Researcher: The target is a Uma2 family endonuclease from Carboxydocella, and the binder is a 90-residue minibinder.

Target sequence: MDQQQEKLYTVQDYLDLDEGARVELIGGRFYAMVPAPSRQHQKIIGKLFLNLGNYLTKKGGPCEVYLSPFDVYLSEYDVVQPDLTVICDPAKLSKRGCEGAPDLIIEVVSPSNAAMDYVKKLHLYHQFKVKEYWIVNPQSRKLTRYLLNEDYQYGEPEVYTGGTITFSLFPDLAINLEELFDE

Starting binder: MPRSFLDAMVDVDAVAYWRFLKLAREALERSSGGSLSEEEENRRLQQMLDAFEELFRRIREDPELREEFRRLSSEEQFERFLEFYRERYQ

Structure prediction before any mutation:
């Protein structure tokens, strides 16, 4: 038996939600966001934000970094709230958030039953040409990085379990993974 | 040997996500003869991912189906996801 076709929700439907609603809109469907993040999740995000924020303040220029909650409007059917977002094009910043693809998105894994949510996000970020996307897993202590190549495709991801890595967007900014995952 | 997709998804293995999408794109190229525009490919990938999500939901909720899938190789698991997609969207 064919299942009943589900209604596709839009950005306007997202905007009409009660202020307390914690959802993302992906492919016209709402997905509930996880409960409050763990201590380790917050610690990792905080370390990344401080490193990027301090760097950007010293460097100058147009790039800004934002923490969730922060809306990224990718299409009429797609609104996400990444853990950490870097936008280098000021024309994309509006009162409501980011209009279009950020330059860098970082997501820190939480214990969630929404594994397909990450697969759908990977497709979404590739579709809208997000230049650099990180999935950081505190439990496995792995950082997986997707980079948009010259053909506007994500190649095989880079996996890091230790040592120092640099941001592709900011080649002179480095982080140490042992320090990042330190509890 | 490729890690089981079922196990990789439970463990939030980001490399497996990329492989899963790569296999889905390859399946579309084979069925279309490699002529899809990027926009059409993205649209069909969205439909495939919607079907795959439903099957993952059923596997999560049905222990017998989950055990059936655990006995399959990763290649057999992916083919079962494709069969499910084809039944729903073709």
């Amino acid at each position: 038996m064919d299942q009943q076709q589900e209604k596709l929700y839009t950005v306007q439907d997202y905007l009409d939600l009660d202020e307390g609603a914690r959802v993302e809109l992906i492919g016209g469907r709402f997905y509930a966001m996880v409960p409050a993040p763990s201590r380790q999740h917050q610690k990792i995000i905080g370390k990344l934000f401080l490193n990027l924020g301090n760097y950007l303040t010293k460097k100058g220029g147009p790039c800004e970094v934002y923490l969730s909650p922060f809306d990224v409007y990718l299409s009429e059917y797609d609104v996400v709230q990444p853990d950490l977002t870097v936008i280098c094009d000021p024309a994309k910043l509006s009162k409501r958030g980011c209009e279009g693809a950020p330059d860098l998105i970082i997501e820190v894994v939480s214990p969630s039953n929404a594994a397909m949510d990450y697969v759908k996000k990977l497709h979404l970020y590739h579709q809208f040409k997000v230049k650099e996307y990180w999935i950081v897993n505190p439990q496995s202590r792995k950082l997986t990085r997707y980079l948009l190549n010259e053909d506007y495709q994500y190649g095989e991801p880079e996996v890091y379990t230790g040592g120092t890595i640099t941001f592709s967007l900011f080649p002179d900014l480095a982080i140490n993974l042992e320090e990042l995952f330190d509890e | 040997m490729p890690r089981s997709f079922l196990d990789a998804m439970v463990d939030v293995d980001a490399v497996a996500y990329w492989r899963f999408l790569k296999l889905a794109r390859e399946a579309l190229e084979r069925s279309s003869g490699g002529s899809l525009s990027e926009e059409e490919e993205n649209r069909r990938l969205q439909q495939m991912l919607d079907a795959f999500e439903e099957l993952f939901r059923r596997i999560r909720e049905d222990p017998e189906l989950r055990e059936e899938f655990r006995r399959l190789s990763s290649e057999e698991q992916f083919e079962r996801f494709l069969e499910f997609y084809r039944e729903r969207y073709q």

Where do they meet?

Modeller: Mainly along the target helix carrying M116, V119, K120 and H123, and on neighbouring strands and loops. All structures and effects here are computed rather than measured, with outcomes drawn from comparing predicted interfaces.

Researcher: The first candidate swaps A to G at position 14 and W to Y at position 18. Binder A14 touches target I135 and T144, while W18 lies against target Y146 and G155 to P157, hydrogen-bonding to the G155 backbone. Is the binder less effective?

Modeller: Yes, far less, by prediction. Glycine keeps a backbone bond to target Y146 but loses the packing, while tyrosine packs but loses the G155 bond. Either loss could contribute.

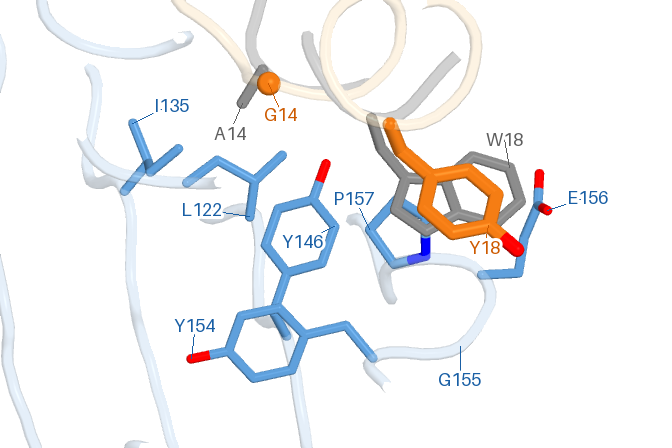
A to G at position 14 and W to Y at position 18 near target Y146 and G155, with old side chains gray, new ones orange and target residues blue. The close-ups each come from a single predicted structure, whose polar contacts are dashed; the text follows the consensus of the predictions, so the two can differ.

Researcher: Next come A to K at position 14, beside target I135 and T144, and E to R at position 54, which has no lasting target contact. Does binding improve?

Modeller: No, predicted binding is much worse. No reliable pose emerges, so contacts cannot explain it.

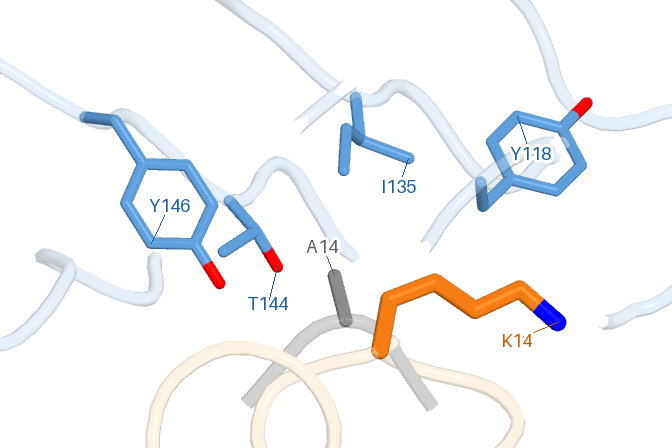
A to K at position 14, near target I135, T144 and Y146.

Researcher: Estimate the effect of Y to I at position 17, where tyrosine touches target Y118 and V119.

Modeller: It likely improves predicted binding, and this becomes the working design. Isoleucine keeps both contacts and adds target A115, while binder F20 reaches target M116. A smaller hydrophobic side chain may let the helices settle together.

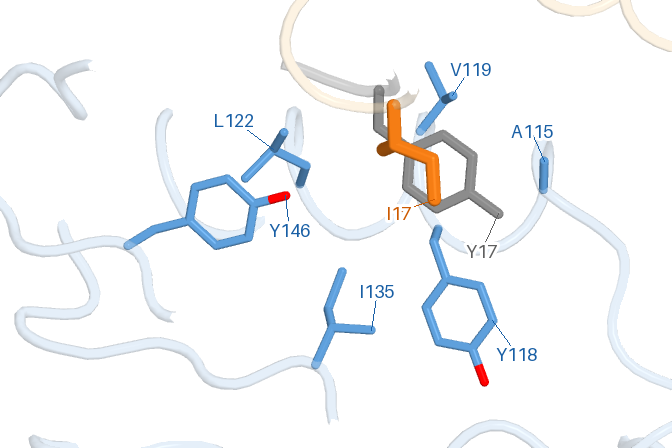
Y to I at position 17, near target A115, Y118 and V119.

Researcher: Binder F52 rests on target M116. Is F to L at position 52 favourable?

Modeller: No, it is modelled as unfavourable. Leucine still touches target M116, but binder F20 no longer does. The larger ring may support the packing around that methionine.

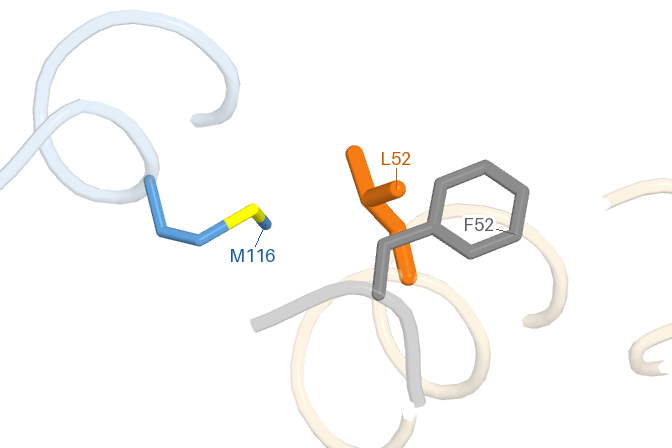
F to L at position 52, beside target M116.

Researcher: Binder L21 touches target V119, L122 and H123. Is binding better with L to K at position 21?

Modeller: No, it is predicted to be worse. Lysine keeps target L122 and H123 but loses V119. A charge probably suits this largely hydrophobic patch poorly.

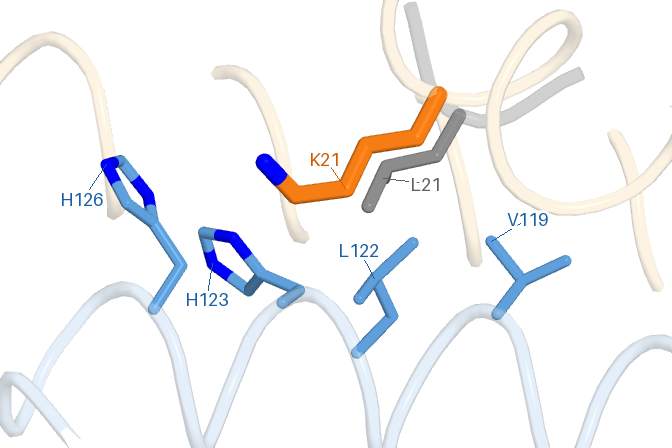
L to K at position 21, near target V119, L122 and H123.

Researcher: Suppose we have Q to Y at position 46, where glutamine only grazes target R29. Is the binder poorer?

Modeller: No, it is predicted to be better, and the swap joins the working design. Tyrosine reaches target I26, G27, R29, K120 and H123, apparently filling space that glutamine leaves open.

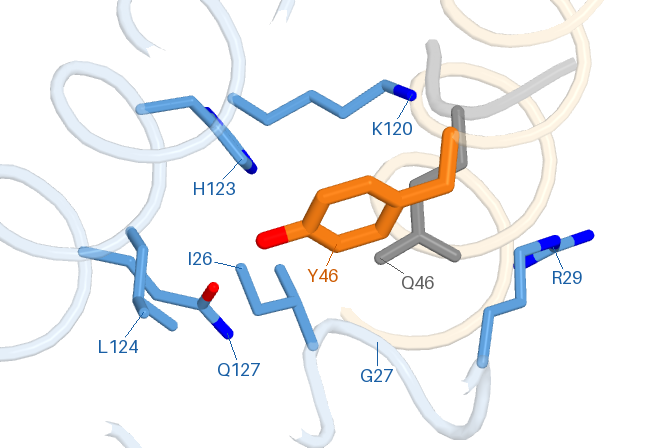
Q to Y at position 46, near target I26, G27, R29 and H123.

Researcher: Binder F20 touches target M116, and binder R25 hydrogen-bonds to target H123 and H126. Do F to Y at position 20 and R to L at position 25 make the binder less effective?

Modeller: Yes, the computed drop is large. Neither replacement holds a steady target contact. Lost packing, lost hydrogen bonds or both could be responsible.

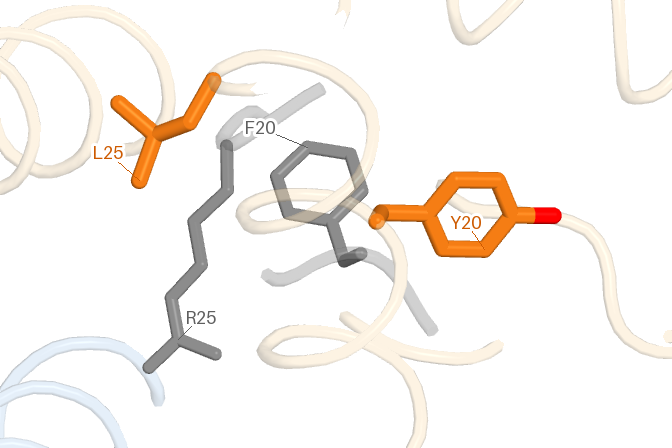
F to Y at position 20 and R to L at position 25, with the old binder overlaid on the new pose.

Researcher: Binder E53 touches target M116 and forms a salt bridge with K120, but sits near the target's negatively charged D117. Does E to Q at position 53 improve binding?

Modeller: No, the prediction is roughly neutral, so glutamate stays. Glutamine keeps target M116 and hydrogen-bonds to D117 and K120. Relieving the repulsion may offset losing the salt bridge.

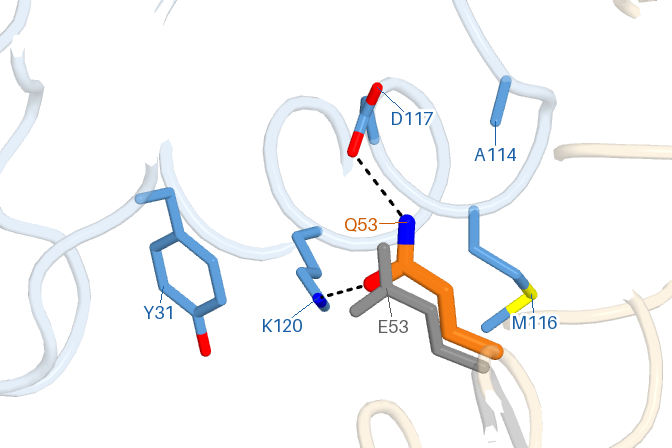
E to Q at position 53, near target M116, D117 and K120.

Researcher: Binder N42 hydrogen-bonds to target H123, and binder Q47 brushes target Q4 and R29. What do you expect from N to L at position 42 with Q to Y at position 47?

Modeller: The pair is expected to impair binding greatly. Leucine touches target Q127 and tyrosine target Q5. Losing the H123 bond may matter, though neither swap is isolated.

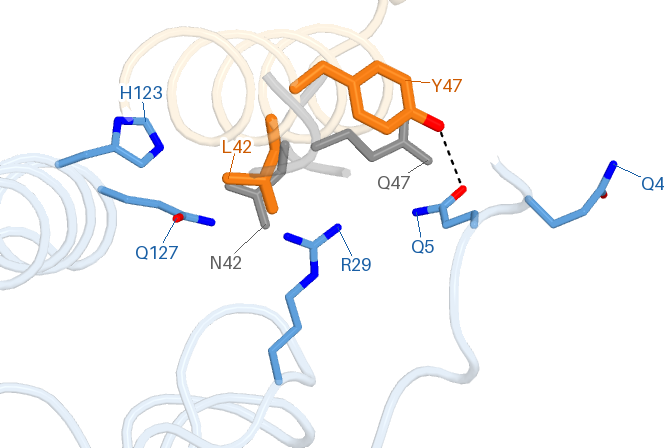
N to L at position 42 and Q to Y at position 47, near target Q5, H123 and Q127.

Researcher: Binder L49 nestles against target M116, V119 and K120. Is L to K at position 49 favourable?

Modeller: No, it is predicted to be strongly unfavourable, with no dependable pose to inspect. Plausibly, a positive charge fits badly among hydrophobic groups and beside target K120.

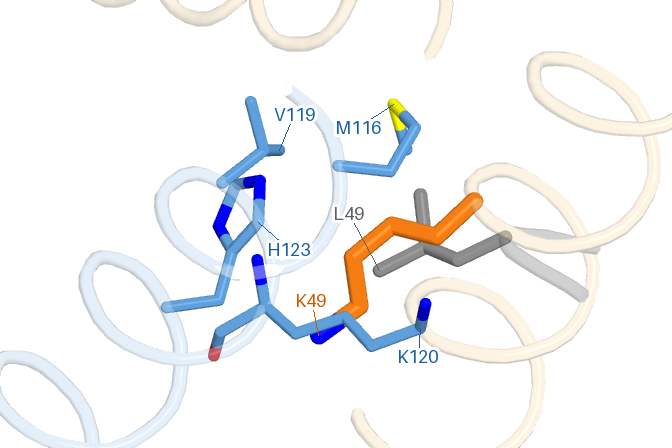
L to K at position 49, near target M116, V119 and K120.

Researcher: Is binding better with F to V at position 20 and L to Y at position 49? Both old residues touch target M116.

Modeller: No, modelled binding is worse. The pose shifts, valine has no stable contact, and tyrosine meets target V119 and hydrogen-bonds to H123. Neither covers target M116, which may explain the decline.

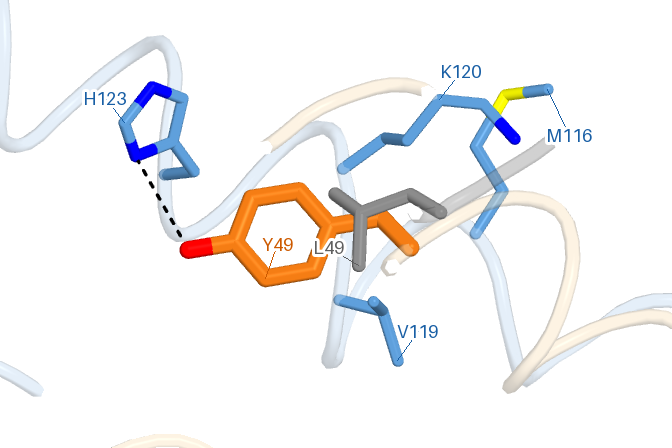
L to Y at position 49, near target M116, V119 and H123.

Researcher: Suppose the only swap is L to H at position 49, against target M116, V119 and K120. Is the binder poorer?

Modeller: Yes, poorer in the prediction, although histidine keeps those contacts and adds target H123. Its polarity probably outweighs the extra reach.

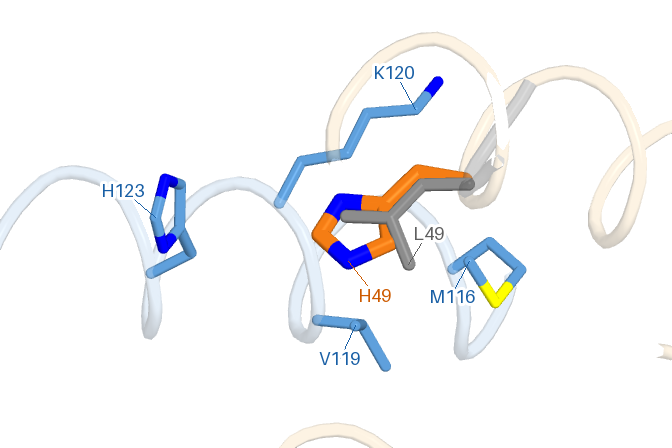
L to H at position 49, near target M116, V119, K120 and H123.

Researcher: Binder A14 now touches target T144, and binder N42 bonds to target H123. Do A to M at position 14 and N to Q at position 42 weaken binding?

Modeller: Yes, predicted binding falls sharply. Glutamine keeps the bond and methionine adds target Y118 and I135, but binder W18 loses its bond to target G155, and binder D13 its salt bridge to target K142. Methionine's bulk may displace its neighbours, though either swap could contribute.

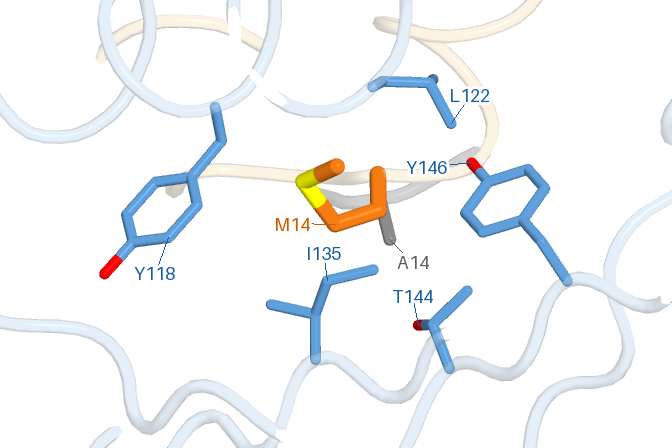
A to M at position 14, near target Y118, I135 and T144.

Researcher: Binder D50 forms salt bridges with target R29 and K120 and a hydrogen bond with Y31, close to the target's like-charged E6. Does D to W at position 50 improve binding?

Modeller: No, it is computed as about neutral, so aspartate stays. Tryptophan lies against target R29 and bonds to Y31. Packing and reduced repulsion may compensate for the salt bridges.

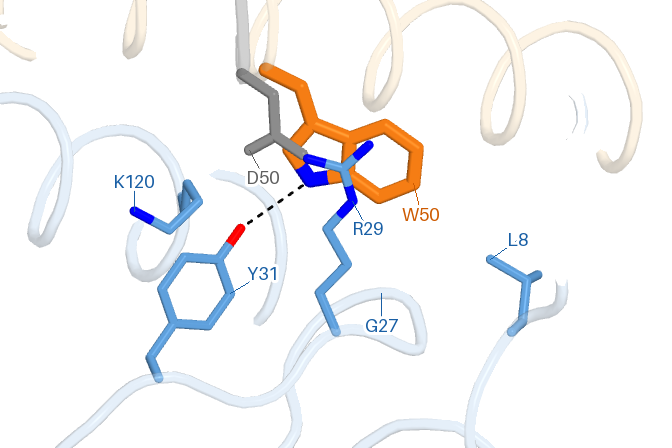
D to W at position 50, near target R29, Y31 and K120.

Researcher: Estimate A to G at position 14 with L to F at position 49. Alanine touches target T144, and leucine target M116, V119 and K120.

Modeller: The pair likely improves modelled binding, and both enter the working design. Glycine keeps the backbone bond to target Y146, and binder V15 gains target P157. Phenylalanine retains leucine's contacts and adds target H123, perhaps offering histidine's reach without its polarity. Neither swap can be credited alone.

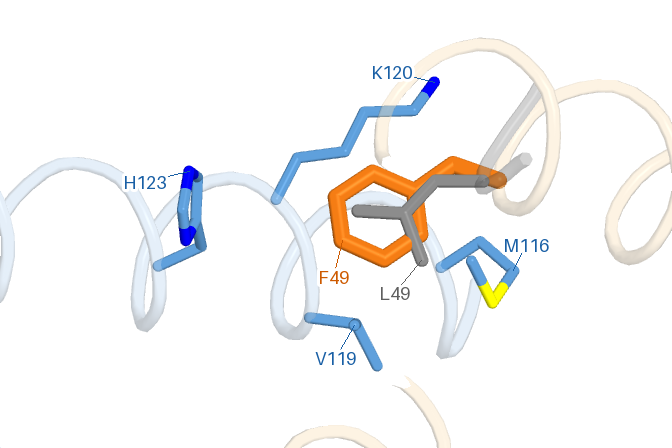
L to F at position 49, near target M116, V119, K120 and H123.

Researcher: Is L to H at position 21 favourable, where leucine touches target V119, L122 and H123?

Modeller: It is predicted to be neutral, so leucine stays. Histidine keeps those contacts and hydrogen-bonds to target H123, but binder R25 loses its bond to that residue, possibly an even trade.

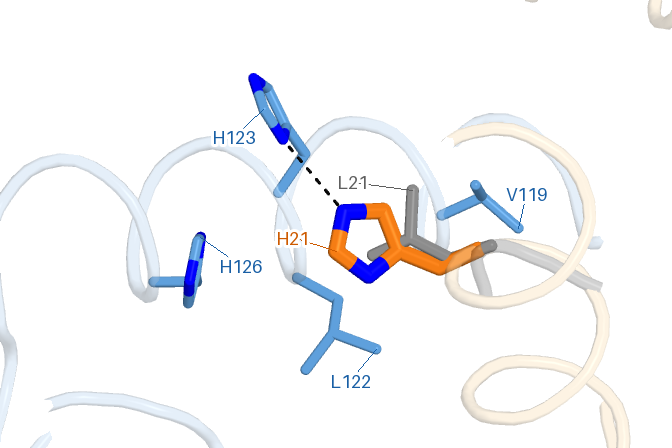
L to H at position 21, near target V119, L122 and H123.

Researcher: Which design is best overall?

Modeller: The one carrying G14, I17, Y46 and F49, predicted to bind far better than the start, with a confidently modelled interface.

Final binder: MPRSFLDAMVDVDGVAIWRFLKLAREALERSSGGSLSEEEENRRLYQMFDAFEELFRRIREDPELREEFRRLSSEEQFERFLEFYRERYQ

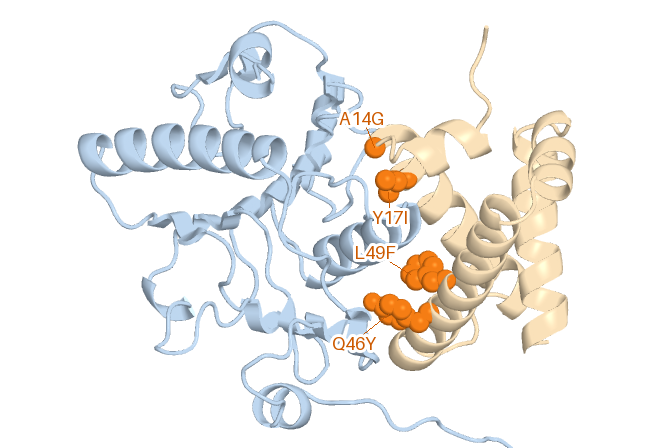
The final complex, with the target pale blue, the binder pale orange and the changed side chains as orange spheres.

Researcher: What does this target want from a binder?

Modeller: The predictions favour hydrophobic cover over target M116, V119 and their helix neighbours: compact isoleucine at binder position 17, phenylalanines at 20, 49 and 52, and leucine or histidine at 21. Binder Y46 extends the interface to target I26 and G27, while binder W18 packs and hydrogen-bonds at the target's G155 loop.

They also favour keeping binder position 14 small and retaining R25 and N42 as partners for target H123, though that evidence comes from paired swaps. Binder positions 50 and 53 tolerate the uncharged replacements considered. The swaps to avoid are lysine at 21 or 49, histidine at 49 and leucine at 52, and probably anything bulky at 14.